The target is mitochondrial glutaredoxin-related protein 5 from Neoptera.

Target sequence: MSGKLILRQLLRQGIVAQRMPMFKRFESATTASGATNFNKDTLKQLVNTNKVVIFMKGNPEAPKCGFSNAVVQILRMHGVQYDAHDVLQSDELRQSIKEFSDWPTIPQVYINGEFVGGCDILLQMHQSGDLIEELKKVGIESILLKEADNKDNTKAD

Starting minibinder sequence: DELFEELLKRASGKNRSLIEQIFILYDEYLERARRRGNDEEVRKIEKFLERFARNMMQFMPDED

Predicted structure:
């Protein structure tokens, strides 16, 4: 495999990695009647309040949905600090965040203000090691990476 | 143990696969905590696992 071909594939990756421009595509269902605390601008600010922000059922100490529980545990395994919003506290939030992400289920995970998915996606990222890399990209070092450096594998039998 | 098997029995095919993966996640998490000798962490993880099982038993009618 020549180095030129590999280099061209990397350049194509740059094109695919075009940042998602902020689309003003929400014109079908205007929120003309709804003065909500959770409009598009407010939600954009909310998902950017921390490097990792989630929307869940319940709270991190007492999740009320198994899938929300799983997301909390994944983040706990990685030692990630995050903001969590309990959508059961506000039906408006629960509805608005689904419209904002165009994703119909809870939980929802945002990294660096960007929606990454729900429970199944985060679990897949954890299993593949991609979550460690995504956290690293935003300046978060997973404690699972530190555990690998602590040499717990040198157990004598 | 018996609770986990009953939960899997009630789960639909698609949710069943995800639930199985979450149990695998918890097994990995518990094993890591046990290898480090961190009994307090093991107990915390076990509590979350029990809560997960209860939530999923309630979740069967929930579509969210």
């Amino acid at each position: 495999m020549s180095g030129k071909l590999i280099l061209r594939q990397l350049l194509r990756q740059g094109i695919v990695a075009q940042r998602m421009p902020m689309f003003k595509r929400f014109e079908s269902a205007t929120t003309a009647s709804g003065a909500t605390n959770f409009n598009k601008d407010t939600l954009k600010q909310l998902v950017n309040t921390n490097k990792v922000v989630i929307f869940m059922k319940g709270n991190p100490e007492a999740p009320k949905c198994g899938f929300s529980n799983a997301v909390v545990q994944i983040l706990r395994m990685h030692g990630v600090q995050y903001d969590a919003h309990d959508v059961l506290q506000s039906d408006e939030l629960r509805q608005s965040i689904k419209e904002f992400s165009d994703w119909p289920t809870i939980p929802q995970v945002y990294i660096n203000g960007e929606f990454v998915g729900g429970c199944d996606i985060l679990l897949q990222m954890h299993q593949s090691g991609d979550l460690i890399e995504e956290l690293k990209k935003v300046g978060i070092e997973s404690i699972l990476l530190k555990e690998a450096d602590n040499k717990d594998n040198t157990k004598a039998d | 143990d018996e609770l986990f098997e009953e939960l899997l029995k009630r789960a639909s095919g698609k949710n069943r696969s995800l639930i199985e993966q979450i149990f695998i996640l918890y097994d990995e998490y518990l094993e890591r905590a046990r290898r480090r000798g961190n009994d307090e962490e093991v107990r915390k993880i076990e509590k979350f696992l029990e809560r997960f099982a209860r939530n999923m038993m309630q979740f069967m009618p929930d579509e969210d």

Every structure and binding outcome described here comes from computation, not experiment.

Round 1 changes the starting binder's Glu28 to Ser and Asp64 to Leu, and under this variant interaction with the target is predicted to be strongly disfavoured. Glu28, in helix 2, rests against target Met77, while the terminal Asp64 forms salt bridges with target Lys57, Arg94 and Lys98. The variant cannot be placed reliably. Leucine's inability to pair with that basic cluster is a plausible cause, though Ser28 may contribute.

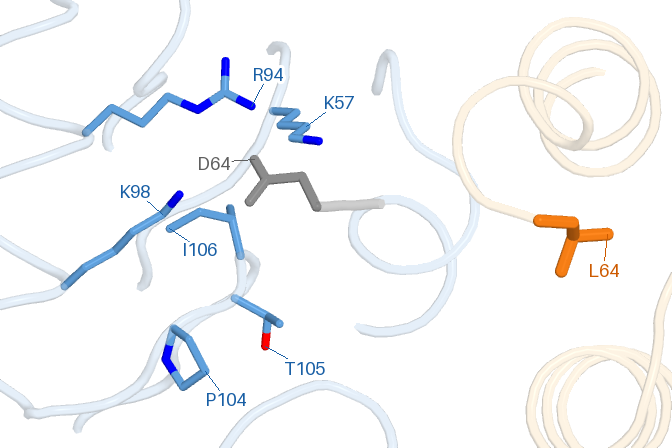
Asp64 to Leu, overlaid on the earlier pose near target Lys57, Arg94 and Lys98, with the old side chain gray, the new one orange and target residues blue. Only one of the repeated predictions is pictured each time, with dashes for its possible hydrogen bonds; the discussion ignores those that don't recur across predictions.

The starting design remains the template, the best design so far. When round 2 introduces Leu25 to Ile and Tyr29 to Arg, modelled binding is greatly weakened. On helix 2, Leu25 lies among target Ile74, Met77, Leu123 and His126, and Tyr29 hydrogen-bonds to target Arg76. No dependable complex emerges. Isoleucine may fit the largely nonpolar patch poorly, or the new arginine may repel Arg76.

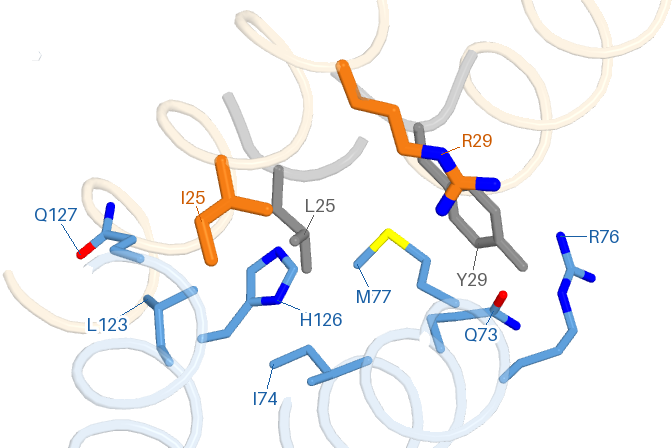
Leu25 to Ile and Tyr29 to Arg, with target Ile74, Arg76, Met77 and Leu123.

In the event of Glu63 to Pro, the edit of round 3, predicted affinity drops sharply. Glu63 sits in the binder's tail and has no lasting target partner, so its contacts do not explain why the variant's placement becomes uncertain. Proline might restrict the backbone that positions neighbouring Asp64.

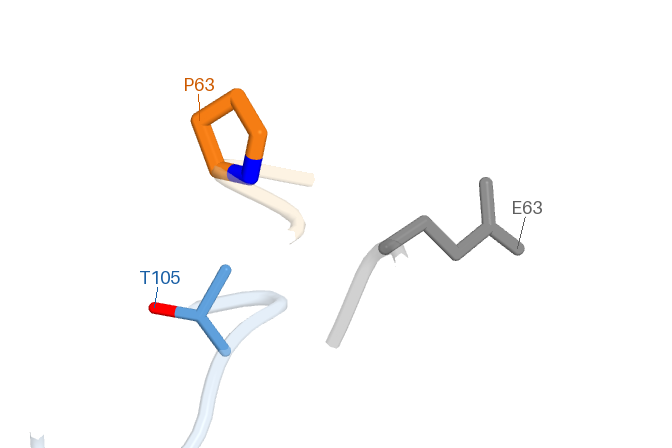
Glu63 to Pro, overlaid on the earlier pose beside target Thr105.

Round 4 tries Gln21 to Arg, and the prediction, in a word, is worse. Gln21, in helix 2, leans against target Leu123. Arginine is longer and positively charged, but without a trustworthy model of the bound variant, the contacts offer no explanation.

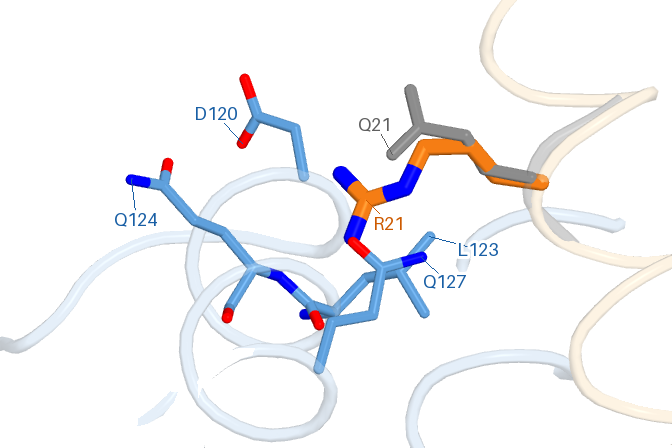
Gln21 to Arg, overlaid on the earlier pose near target Asp120 and Leu123.

Under round 5's variant, Ile22 to Phe with Tyr26 to His, interaction is expected to be heavily disfavoured. On helix 2, Ile22 meets target Phe67 and Ala70, while Tyr26 touches target Gln73 and hydrogen-bonds to Asn69. The new arrangement is unresolved. Phenylalanine may crowd a space suited to isoleucine, and histidine may cover less surface than tyrosine.

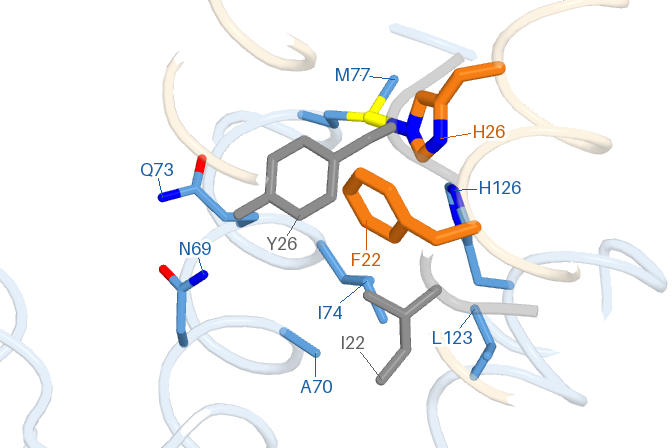
Ile22 to Phe and Tyr26 to His, with target Asn69, Ala70 and Gln73.

When Glu41 to Gly and Phe52 to Met enter the template in round 6, predicted binding is much weakened. Both positions lie in helix 3, where Glu41 pairs with target Arg76 and Phe52 covers target Gly66 and Asn69. The model settles on no clear placement. Glycine removes a charge and tends to loosen helices, while methionine gives up a flat ring, so either edit could be responsible.

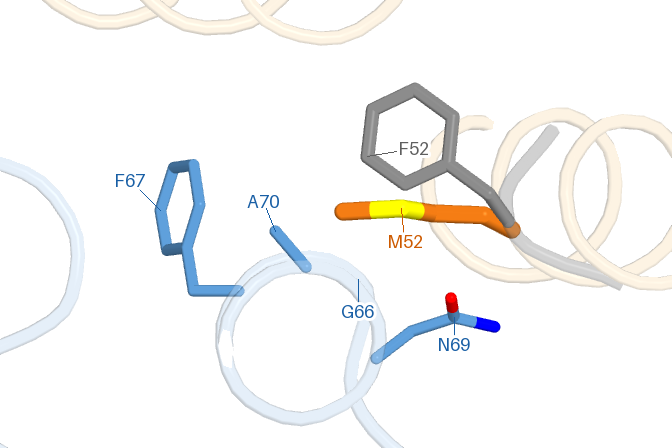
Phe52 to Met, overlaid on the earlier pose near target Gly66 and Asn69.

With Arg51 to Ile and Phe52 to Tyr in round 7, affinity is expected to decrease. Arg51, in helix 3, lies along Ala62 and Pro63 in a target loop, whereas Ile51 only grazes target Asn69. Tyr52 keeps the contacts with target Gly66 and Asn69. The lost loop contact may matter, but so may the cost of accommodating tyrosine's hydroxyl.

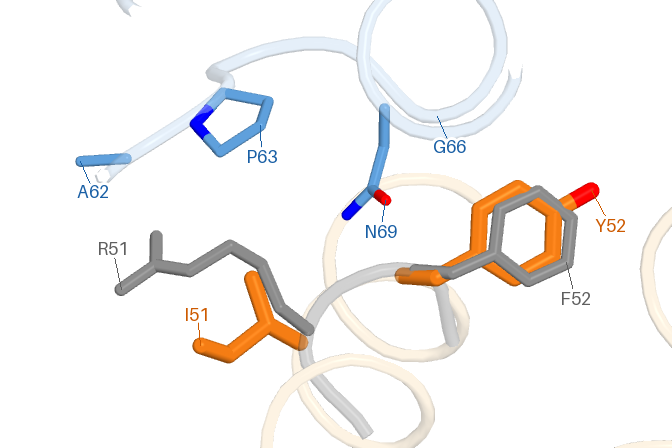
Arg51 to Ile and Phe52 to Tyr, with target Ala62, Pro63, Gly66 and Asn69.

Round 8 combines Gln21 to Arg with Tyr26 to Phe, and one word sums up the computed result: better. Arg21 stays against target Leu123 and adds a salt bridge to Asp120. Phe26 still meets target Gln73 but cannot hydrogen-bond to Asn69. Elsewhere, binder Glu28 gains a hydrogen bond to target His126, and binder Asn55 loses one to the backbone of target Pro63.

Since Arg21 alone fares worse, removing the hydroxyl at position 26 makes the difference in this pairing, perhaps by letting helix 2 settle where the salt bridge can form. Both edits are carried into the new template.

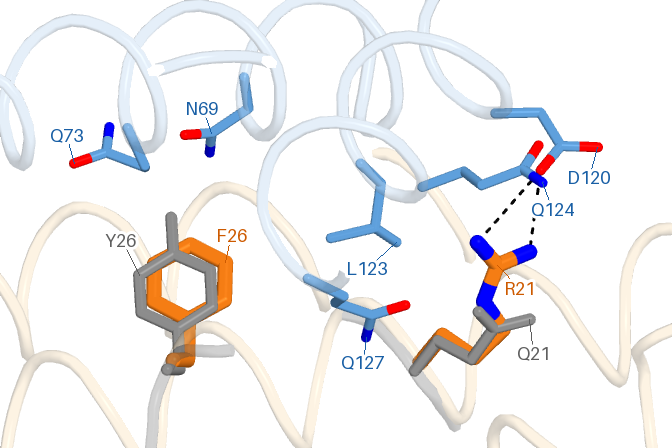
Gln21 to Arg and Tyr26 to Phe, with target Asn69, Gln73, Asp120 and Leu123.

Under Ile22 to Met and Glu41 to Arg, in round 9, the modelled interaction is strongly disfavoured. The edits replace the branched side chain facing target Phe67 and Ala70 with a flexible one and reverse the charge facing target Arg76. No reliable bound structure results. Repulsion is a reasonable suspect, although this round cannot separate the two effects.

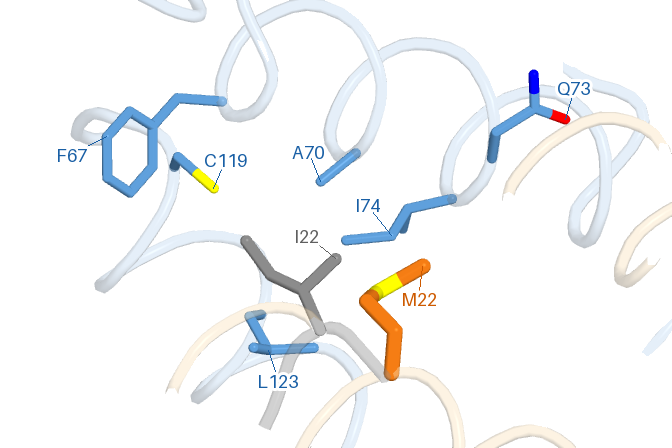
Ile22 to Met, with target Phe67, Ala70 and Ile74.

When round 10 introduces Asp62 to His, predicted binding is weakened. Asp62, in the tail, only brushes target Arg94, and histidine finds no consistent partner. The binder shifts, gaining contacts with target Phe67 and Met77 but losing the salt bridge from its Arg21 to target Asp120 and the hydrogen bond to target His126. An acidic tail may help orient the whole binder against the basic cluster.

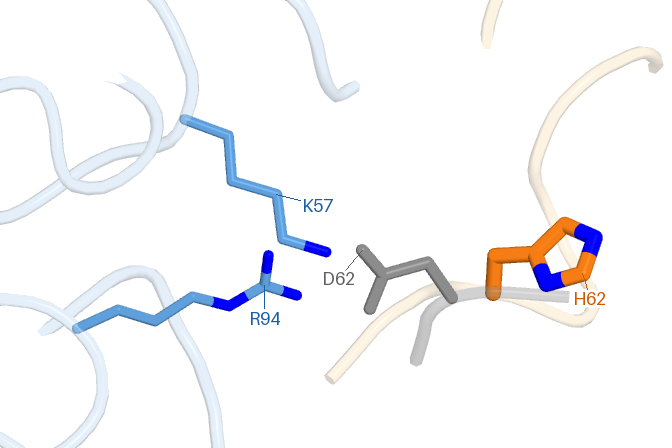
Asp62 to His, with target Lys57 and Arg94.

In the event of Phe48 to Met, in round 11, affinity is expected to fall steeply. Phe48, in helix 3, spans target Glu61, Pro63 and Gln73 and shares a backbone hydrogen bond with Asn69. Methionine reaches only target Gln73 and Arg76, and binder Glu41 loses its salt bridge to that arginine. A broad, rigid ring seems to support this region better than a flexible chain.

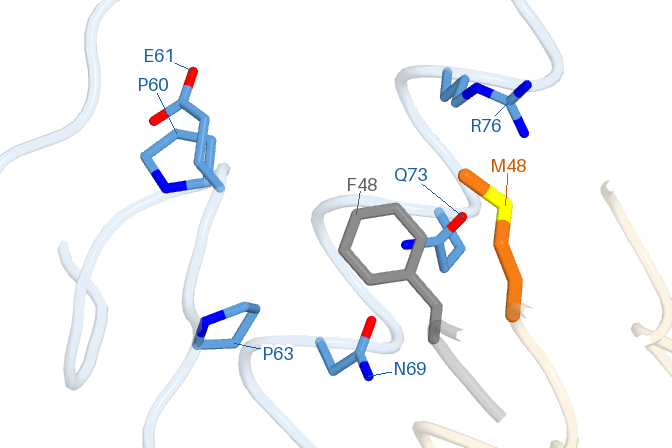
Phe48 to Met, with target Glu61, Pro63, Asn69, Gln73 and Arg76.

Round 12 pairs Leu25 to Thr with Glu63 to Leu, and the prediction, in short, is far worse. Leu25 nestles among target Ile74, Met77 and Leu123, while Glu63 scarcely reaches target Lys57. The variant's position is uncertain. Small, polar threonine probably covers the hydrophobic patch poorly, and the tail also loses a negative charge.

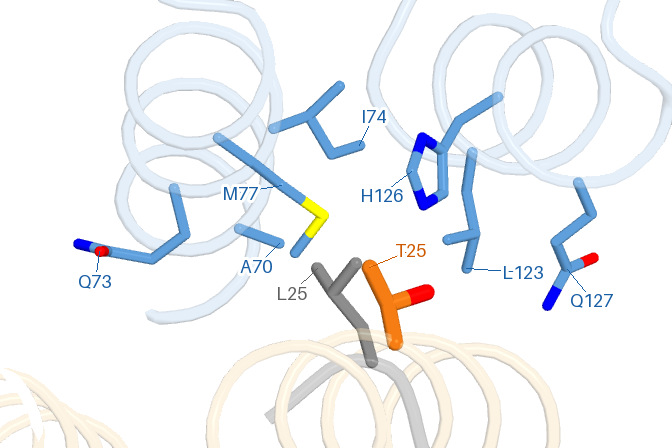
Leu25 to Thr, overlaid on the earlier pose near target Ile74, Met77 and Leu123.

Under the round 13 variant, Arg32 to His with Glu41 to Asn, interaction is predicted to be greatly disfavoured. In the template, Arg32 on helix 2 pairs with target Glu147, and Glu41 with target Arg76. The largely neutral replacements yield no convincing complex, which suggests that at least one of these charge pairs matters.

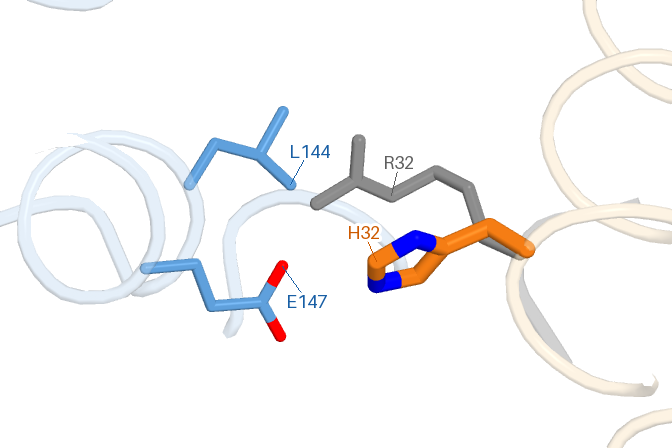
Arg32 to His, overlaid on the earlier pose near target Leu144 and Glu147.

When round 14 brings in Arg51 to Glu and Phe59 to His, modelled binding is improved. Position 51 gives up target Ala62 and Pro63 for a glancing contact with Asn69, and neither residue at position 59, in the tail, holds a steady contact. The binder shifts so that its Ile19 meets target Phe67, its Phe26 meets Met77, and its Leu25 leaves Ile74 and Met77 for Gln127.

The edited residues' own contacts do not explain the gain, which may come from the repositioning, and neither edit can be credited alone. Both join the template.

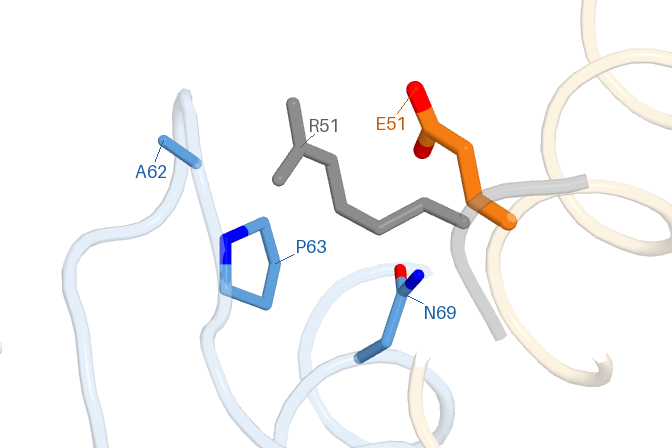
Arg51 to Glu, with target Ala62, Pro63 and Asn69.

With Glu41 to Arg on its own in round 15, computed affinity decreases sharply. Position 41 trades its salt bridge with target Arg76 for one with target Glu147, while binder Arg36 loses its own bridge to Glu147. The new pair thus appears merely to displace an existing one, leaving Arg76 without its acidic partner.

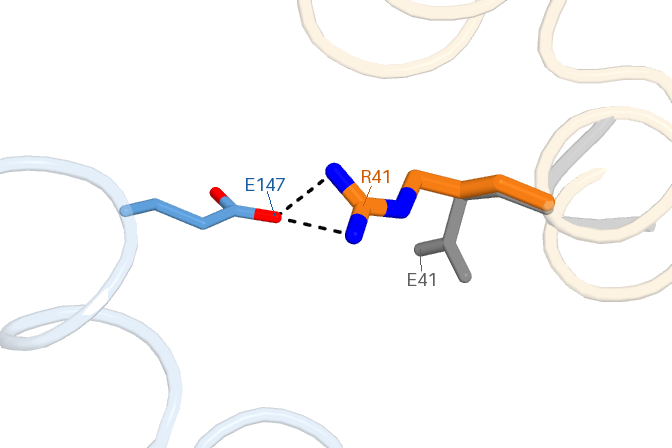
Glu41 to Arg beside target Glu147, with the old binder overlaid on the new pose.

Round 16 tests Pro61 to Gly, and the word for its predicted binding is better. Pro61, in the tail, rests on target Phe67, whereas glycine has no persistent contact. The binder shifts again, bringing its Asn55 against target Lys64 and letting its His59 hydrogen-bond to that lysine's backbone. Glycine's flexibility may allow a tail arrangement worth more than the lost contact. This variant becomes the template.

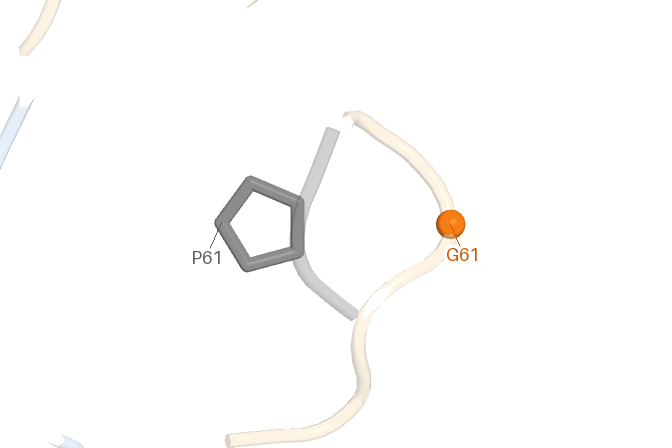
Pro61 to Gly, with the old binder overlaid on the new pose and no target residue near enough to draw.

Under Phe48 to Asp, in round 17, interaction is expected to be strongly disfavoured. Phe48 now lies across target Asn69, Ala70 and Gln73. Aspartate keeps Gln73 and forms a salt bridge with target Arg76, but the binder moves. Its Leu25 returns to the hydrophobic patch, while its Ile19 and Phe26 lose target Phe67 and Met77, respectively. An added charge pair apparently cannot replace the ring's broad surface.

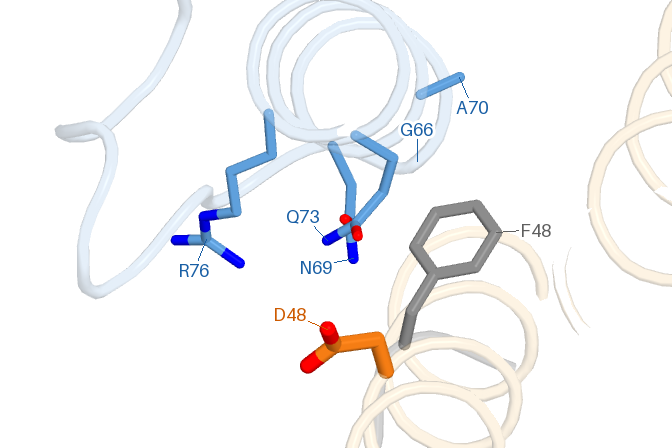
Phe48 to Asp, with target Asn69, Ala70, Gln73 and Arg76.

The best design overall is the template from round 16, which carries Gln21 to Arg, Tyr26 to Phe, Arg51 to Glu, Phe59 to His and Pro61 to Gly. It is predicted to bind far better than the start, and its interface is modelled with confidence.

Final minibinder sequence: DELFEELLKRASGKNRSLIERIFILFDEYLERARRRGNDEEVRKIEKFLEEFARNMMQHMGDED

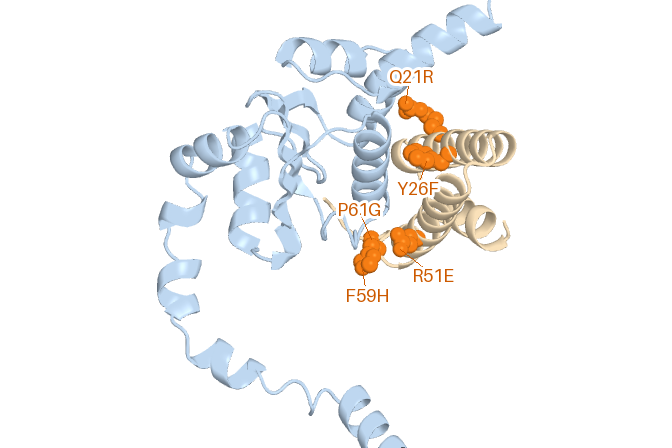
The whole final complex, with the target pale blue, the binder pale orange and side chains that differ from the start as orange spheres.

The predictions favour a binder with a nonpolar centre and matched charges around it. On helix 2, Leu18, Ile19 and Ile22 gather around target Phe67, Phe26 and Tyr29 cover target Met77, and leucine is retained at position 25. On helix 3, Phe48, Phe52 and Met56 lie along the target helix running from Gly66 to Gln73. The case for an aromatic ring is clearest at position 48, where both single replacements fare far worse.

At the edges, the models prefer an acid at binder position 41 for target Arg76, and an acidic tail, with Asp62 and Asp64, for the target's cluster of Lys57, Arg94 and Lys98. Binder Arg36 meets target Glu147, and binder Arg21 meets target Asp120, though its benefit appears only alongside Phe26. Glu51 and His59 are supported as a pair, and glycine is preferred to proline at position 61. The predictions argue against proline at position 63, against removing the tail's acids or reversing the charge at position 41, and against gaining a salt bridge at the expense of an existing pair or a broad aromatic contact.